User: The target is a dienelactone hydrolase domain-containing protein from leotiomyceta.

Target sequence: MQQEWDGFTTVVGYCTYQPARLKVAPVGYCFGAKYVVRSLGDGSIDAGYIAHPAAIEKSELEAVKGPLAIAAAEVDTIFPTNLRHDSEALLQKLGTPWQLNVYAGVTHGFAVRCDLSDKRQKYAKESAFLLALQWFEEHVGA

Starting minibinder: MLRSRIERVLRRLQEEASGDPRGRRVAERIAAMFLDPRKAPDPDDDFDEEEHKLFNMMMFLLMLQLLRELRRERRRR

Structure prediction before any mutation:
């Protein structure tokens, strides 16, 4: 196996082990975002990235203890504008690093499901992915 | 260039997960997200808590490997 690939050689096995010294920053989409936020609250992960989150409670967000980045859709019935504004206000109180990007002209699911021939959807999906990479470079040091 | 790297990483992810039904299911959802991002349901909307956590960590590992490859290419210059 080539050396440039050995970081993923045992991905399933790696995920079942508990590497004691590796910084980790799970990536959550939609409902998966809830578990990233909960884990930031209980201290089991070092940083997190979420896109078009769902089902995150105010108390979960208030408990966040590490860096959190959010990629949000402008039009999202599951994470609507008022909830996004409330979330930003809560993030401002945490004292840990955070970033919130809002992408115009896209809807819930844009980071995983989109029409790549539509320039706005393509930009939003690709930009949200790059946000995650930049966040990890900053907070995980990969 | 980035797409071809993602495709290699995804193929390896699927191969490594092929012997574990839960890992294979998650790896297939991750692959669909990058290779066929048409109007599909959210990749994890029918996952239980353990599958969500596995998906979230596998996505992180994929992105971490991509970062390592990008950093290695920058150093070649």
């Amino acid at each position: 196996m080539q050396q440039e690939w050995d970081g993923f050689t045992t991905v399933v096995g790696y995920c079942t082990y508990q590497p004691a010294r590796l910084k980790v920053a799970p990536v959550g989409y939609c409902f998966g975002a809830k578990y990233v936020v909960r884990s930031l609250g209980d201290g089991s992960i070092d940083a997190g990235y979420i896109a078009h989150p769902a089902a995150i409670e105010k108390s979960e967000l208030e408990a966040v203890k590490g860096p959190l980045a959010i990629a949000a859709a402008e039009v999202d019935t599951i994470f609507p504008t008022n909830l996004r504004h409330d979330s930003e206000a809560l993030l401002q109180k945490l004292g840990t690093p955070w970033q919130l990007n809002v992408y115009a002209g896209v809807t819930h699911g844009f980071a995983v499901r989109c029409d790549l021939s539509d320039k706005r959807q393509k930009y939003a999906k690709e930009s949200a992915f790059l946000l995650a990479l930049q966040w990890f470079e900053e907070h995980v040091g990969a | 260039m980035l797409r071809s790297r993602i495709e290699r990483v995804l193929r390896r992810l699927q191969e490594e997960a092929s012997g574990d039904p839960r890992g294979r299911r998650v790896a297939e959802r991750i692959a669909a997200m990058f290779l066929d991002p048409r109007k599909a349901p959210d990749p994890d909307d029918d996952f239980d808590e353990e599958e969500h956590k596995l998906f979230n960590m596998m996505m992180f590992l994929l992105m971490l490997q991509l970062l390592r490859e990008l950093r290695r290419e920058r150093r070649r210059r």

Model: All structures and binding changes here are computed predictions, not laboratory measurements.

User: What does Asp20Met + Pro41Asp + Arg72His do to the binder? Only Pro41 reaches the target, grazing its Arg113.

Model: Affinity is expected to stay about the same, so the starting sequence remains the working design. Met20 meets target Thr16, while Asp41 and His72 make only glancing contacts, probably too peripheral to matter.

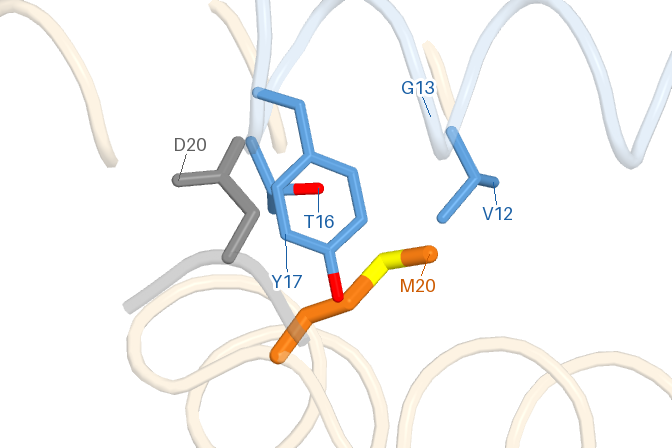
Asp20Met near target Val12, Thr16 and Tyr17, with the old side chain gray, the new one orange and target residues blue. These views use one predicted model apiece and draw its polar contacts as dashes; the description keeps to bonds found in a majority of the models.

User: And Val9Met + Asn56Val? Val9 brushes target Trp5. Asn56, in binder helix 3, rests on target Val27 and Val36 and hydrogen-bonds to the backbones of Val27 and Gly32.

Model: The pair underperforms badly in silico and is dropped. No reliable binding pose emerges. Valine cannot make the side-chain hydrogen bond to target Gly32, a plausible cause, though Met9 may contribute.

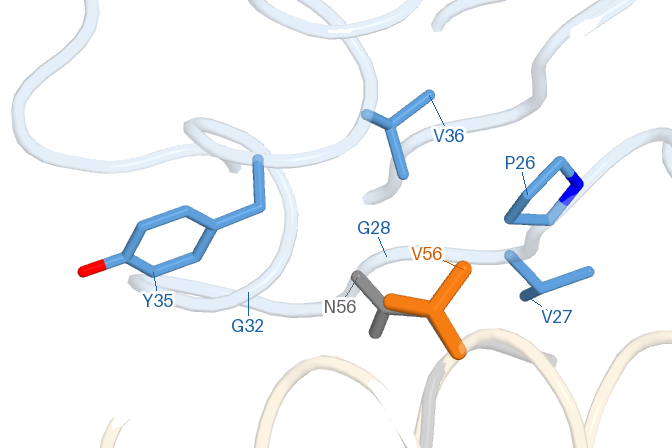
Asn56Val laid onto the earlier pose, near target Val27, Gly32 and Val36.

User: Next is Leu13Phe + Pro37Asp. Leu13 has no lasting contact, while loop residue Pro37 touches target Leu116 and shares a backbone hydrogen bond with Cys114.

Model: The prediction hardly moves, and neither change is kept. Asp37 lies against the same two target residues without that bond, and Phe13 finds no partner. Binder His52 loses its contacts, perhaps offset by new packing elsewhere in helix 3.

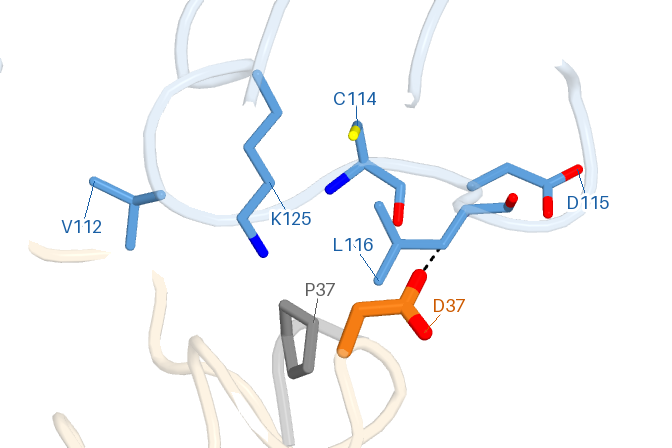
Pro37Asp beside target Cys114, Asp115 and Leu116.

User: What about Ala17Tyr + Met33Ile + Arg72Asn? Only Met33, in helix 2, engages the target, at Tyr29, Val112 and Lys125.

Model: It performs like the working design in silico, so that design stays. Ile33 gives up target Tyr29 but keeps Val112 and its backbone hydrogen bond to Lys125, suggesting the Tyr29 contact is dispensable. Tyr17 only grazes the target.

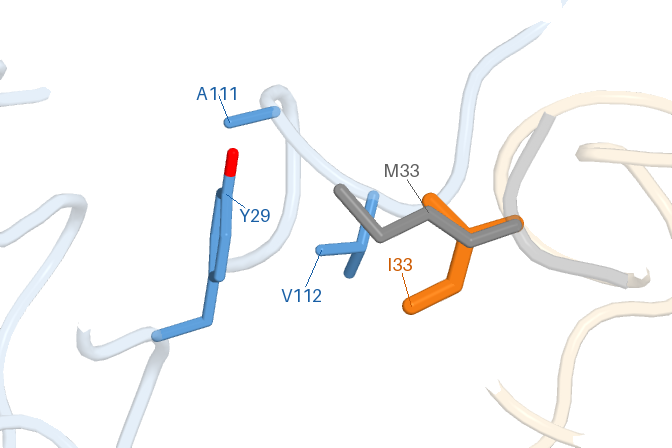
Met33Ile near target Tyr29 and Val112.

User: How does Val9Phe + Glu49Met + Asn56Ile fare? Glu49 leans on target Tyr35, Val9 skims Trp5, and Asn56 bonds to Val27 and Gly32.

Model: It is expected to reduce affinity sharply and is discarded. Again there is no trustworthy pose. A branched, nonpolar residue at 56 probably leaves the target backbone without a polar partner, but both such rounds also alter Val9.

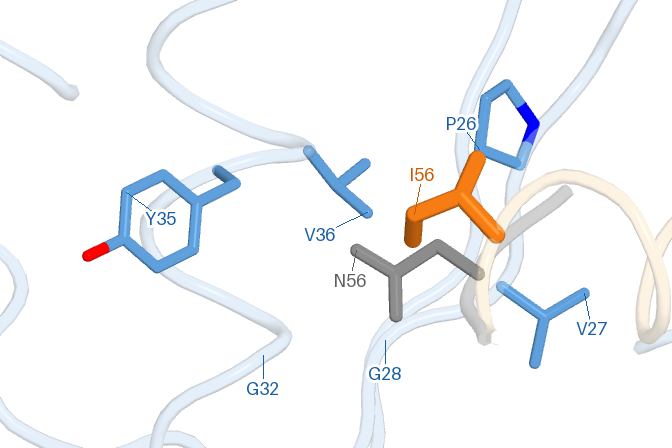
Asn56Ile laid onto the earlier pose, near target Val27, Gly32 and Tyr35.

User: And Val26Ile + Leu67Arg? Val26 has no regular contact. Leu67, in helix 3, sits against target Leu133, Glu137 and Ala142.

Model: This pair is expected to enhance affinity and becomes the working design. Arg67 lies on target Phe136 and forms a salt bridge with Glu137, although binder Arg74 loses its own. Ile26 stays off the interface, so a positive charge beside that glutamate is the likelier explanation.

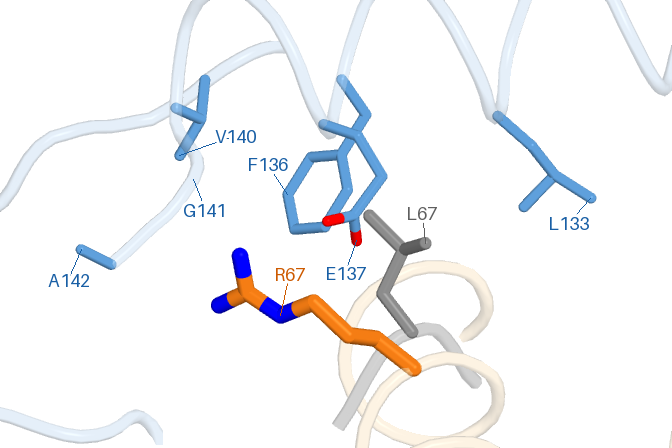
Leu67Arg beside target Leu133, Phe136 and Glu137.

User: Now Ala17His + Met57Leu + Gln65Glu. Ala17 touches target Phe8, Met57 spans Tyr14, Cys15, Val24 and Pro26, and Gln65 is free.

Model: The trio underperforms in silico and is set aside. His17 meets target Val11, Glu65 skims Tyr14, and Leu57 makes only faint contacts. Binder Asp42 also loses its salt bridge to target Arg113. No single cause stands out.

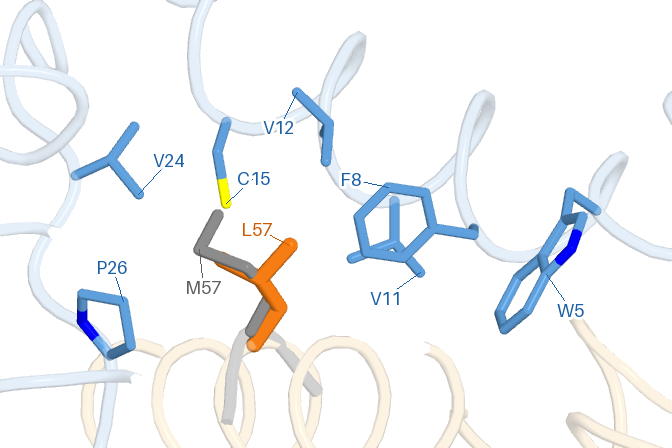
Met57Leu near target Val12, Cys15, Val24 and Pro26.

User: What about Ala32Leu + Met57Leu + Leu61Arg? Ala32 has no partner, Met57 covers that same patch, and Leu61 touches target Gly7 and Val11.

Model: This version outperforms the working design in silico and replaces it. Leu57 rests on target Pro26, Arg61 keeps Val11, and the binder loop gains contacts with Cys30, Arg113 and Cys114, which may help. Leu57 appears in both a loss and a gain, so its effect is unresolved.

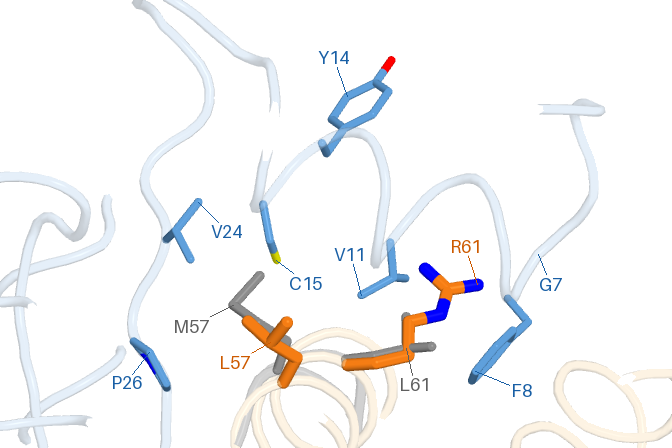
Met57Leu and Leu61Arg near target Gly7, Val11 and Pro26.

User: Next, Met59Ala + Met63Phe + Arg77Gln. Met59 lies on target Val27 and Tyr29, and Met63 on Val27, Phe129, Ala132, Leu133 and Phe136. Arg77 is unengaged.

Model: A large drop in affinity is expected, and nothing carries forward. Phe63 keeps the methionine's partners, but Ala59 cannot reach target Tyr29, possibly leaving a hydrophobic gap. Binder residues 64 and 67 also slip off target Phe136.

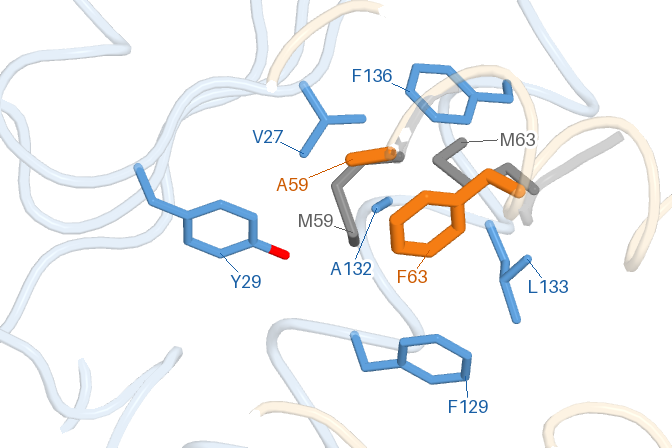
Met59Ala and Met63Phe against target Val27, Tyr29, Phe129 and Phe136.

User: And Ala17Trp + Asp20Ser + Ala40Arg? Ala17 is now free, Asp20 touches target Phe8, and Ala40 contacts Val112 and bonds through its backbone to Arg113.

Model: It underperforms severely in silico and is dropped. Without a dependable pose the cause is uncertain, but a long side chain at 40 might crowd the loop beside target Arg113.

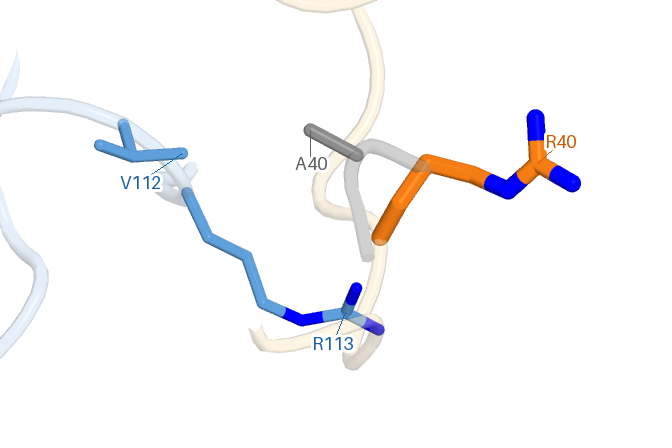
Ala40Arg laid onto the earlier pose, beside target Val112 and Arg113.

User: What does Phe60Trp + Leu64Ala + Arg67Trp do? All three old residues touch target Phe136. Phe60 also meets Val24 and Ala25, while Arg67 contacts Glu137 and bonds to Val140's backbone.

Model: These changes are expected to reduce affinity and are not kept. The pose shifts, all three new residues meet target Phe8, and binder Asn56 loses its backbone bond to target Val27. The bulky tryptophans may push helix 3 out of place.

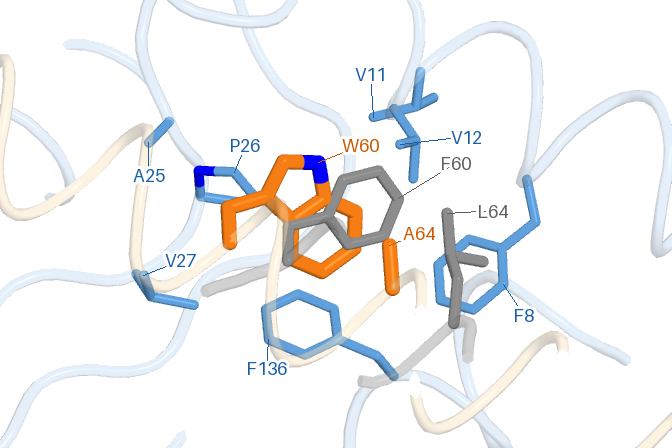
Phe60Trp and Leu64Ala near target Phe8, Val27 and Phe136.

User: How about Glu16Ala + Met63Phe? Glu16 has no stable contact, and Met63 occupies the target's hydrophobic patch between Val27 and Phe136.

Model: The pair underperforms in silico, leaving the working design unchanged. Ala16 meets target Tyr14, and Phe63 retains its partners, but binder Leu64 and Arg67 again leave target Phe136. The ring may fit poorly near the binder's own Phe60.

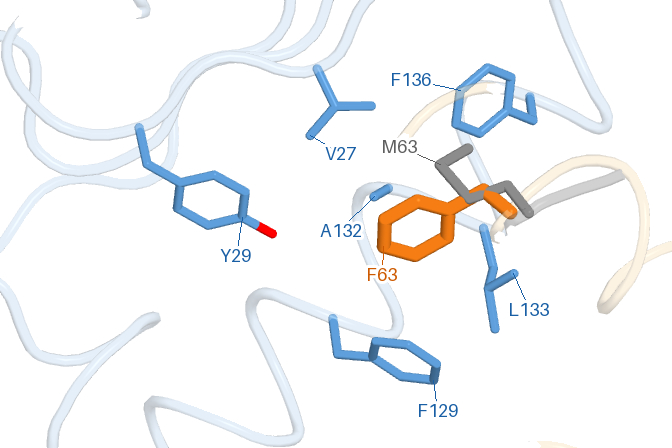
Met63Phe among target Val27, Phe129, Leu133 and Phe136.

User: Then Phe34Gln + Phe60Gly? Phe34 rests on target Phe129, and Phe60 on Val24, Ala25 and Phe136.

Model: Together they are expected to enhance affinity, and both enter the working design. Gln34 keeps target Phe129 and adds a hydrogen bond to Lys125. Gly60 hardly touches anything, while binder Arg67 gains a bond to target Phe136's backbone. Less bulk may let helix 3 settle better, though either change could be responsible.

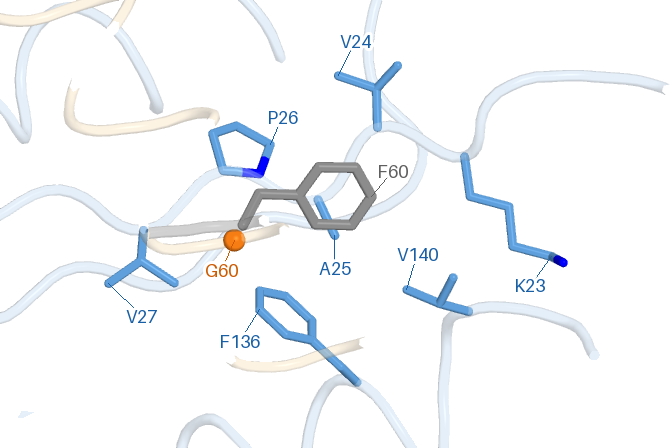
Phe60Gly beside target Ala25, Pro26, Val27 and Phe136.

User: And Ala40Glu + Arg67Met? Ala40 touches target Arg113. Arg67 contacts Glu137 and bonds to the backbones of Phe136, Val140 and Gly141.

Model: Expected affinity falls, so both are dropped. Met67 packs in the same area, but its side chain cannot donate hydrogen bonds to backbone carbonyls. Glu40 only grazes target Arg113, and the binder loop loses contacts with Cys30 and Cys114. Either loss could matter.

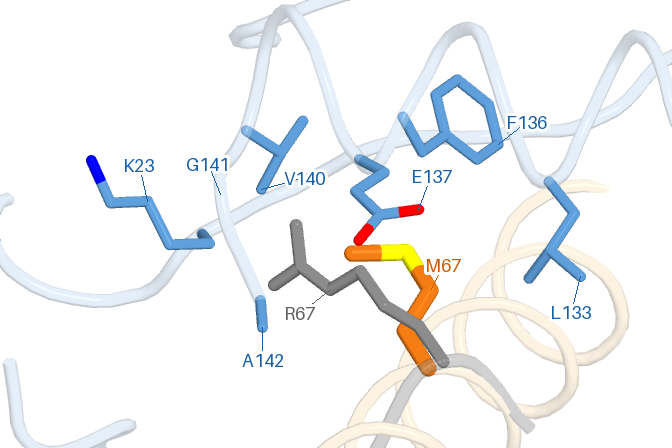
Arg67Met near target Phe136, Glu137, Val140 and Gly141.

User: What about Asp44His + His52Leu + Gly60Phe? Asp44 bonds to target Phe31's backbone, His52 lies against Phe31, Gly32 and Tyr35, and Gly60 skims Ala25 to Val27.

Model: The combination underperforms heavily in silico and is discarded, with no credible pose. Earlier designs tolerate Phe60, so disturbing the two polar residues near target Phe31 is the likelier cause.

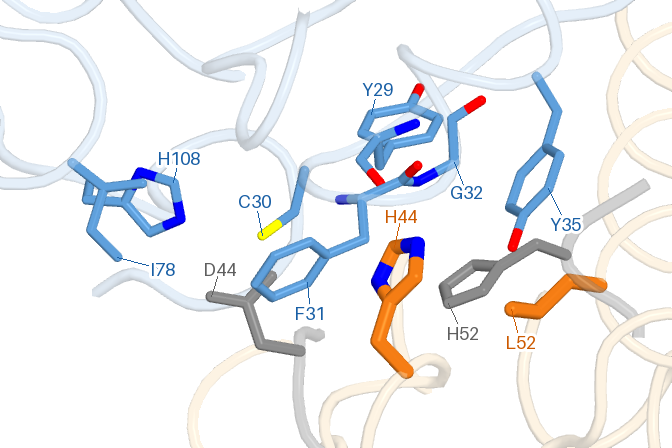
Asp44His and His52Leu laid onto the earlier pose, near target Phe31, Gly32 and Tyr35.

User: Now Arg38Ser + Met58Leu. Arg38 has a backbone bond to target Cys114, a salt bridge to Asp115 and a hydrogen bond to Ser117. Met58 is unengaged.

Model: Affinity is expected to hold roughly steady, and the working design stays. Ser38 keeps only the backbone bond, suggesting arginine's side-chain interactions add little here. Leu58 remains off the target.

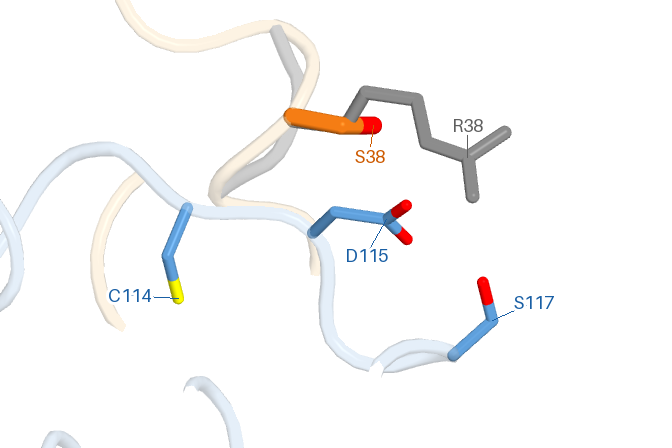
Arg38Ser beside target Cys114, Asp115 and Ser117.

User: And Asp20Asn + Glu50Ser + Met63Phe? Asp20 grazes target Val11, Glu50 is free, and Met63 now touches Phe129, Ala132 and Phe136.

Model: This set outperforms the working design in silico and is adopted. Phe63 adds target Val27 and Leu133, Asn20 settles on Val11, and Ser50 brushes Phe8. Both earlier Phe63 variants have Phe60, so Gly60 may make room for the ring, although no round isolates this.

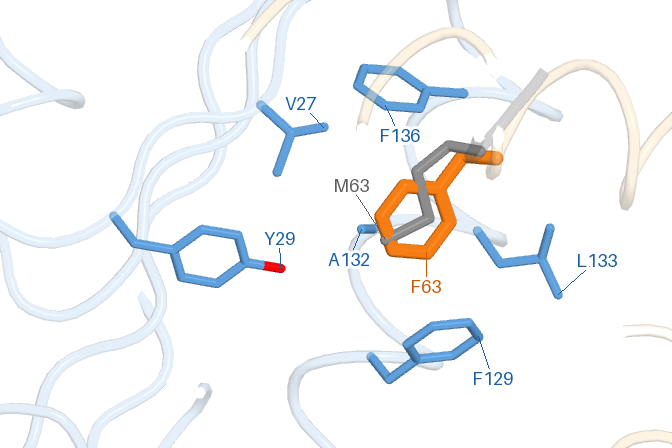
Met63Phe against target Val27, Phe129, Ala132, Leu133 and Phe136.

User: Which design is best overall?

Model: That one, which far outperforms the start in silico and has a confidently predicted interface. It carries Asp20Asn + Val26Ile + Ala32Leu + Phe34Gln + Glu50Ser + Met57Leu + Phe60Gly + Leu61Arg + Met63Phe + Leu67Arg.

Final sequence: MLRSRIERVLRRLQEEASGNPRGRRIAERIALMQLDPRKAPDPDDDFDESEHKLFNLMMGRLFLQLRRELRRERRRR

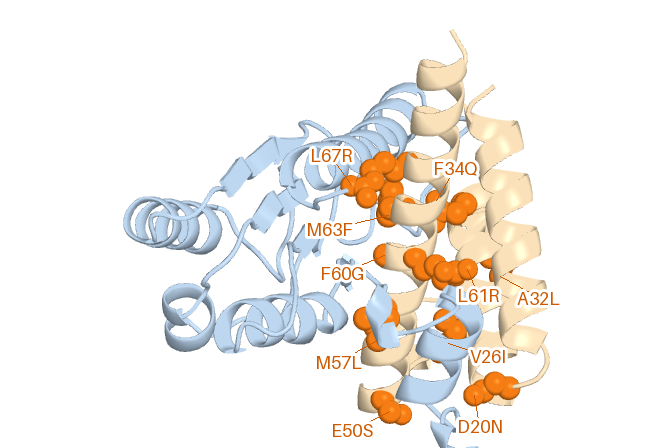
The final complex, with the target pale blue, the binder pale orange and side chains that differ from the start as orange spheres.

User: What does this target want from a binder?

Model: The predictions favor a helix with hydrophobic side chains at binder positions 59, 62, 63 and 66, covering target Val27, Tyr29, Phe129, Leu133 and Phe136. Phenylalanine at 63 is favored only in a design with glycine at 60.

Polar anchors flank that core. Binder Asn56 bonds to the target backbone at Val27 and Gly32, and binder Asp44 and His52 meet target Phe31. Binder Arg67 bonds to the target backbone at Phe136, Val140 and Gly141, while binder Arg71 and Arg74 pair with target Glu137. The binder loop holds target Arg113 and Cys114 mainly through backbone bonds, with a small residue favored at 40.

The predictions disfavor nonpolar replacements at 52, 56 and 67, shortening Met59, and tryptophan at 60. Every round combines changes, so these single-position preferences remain inferences.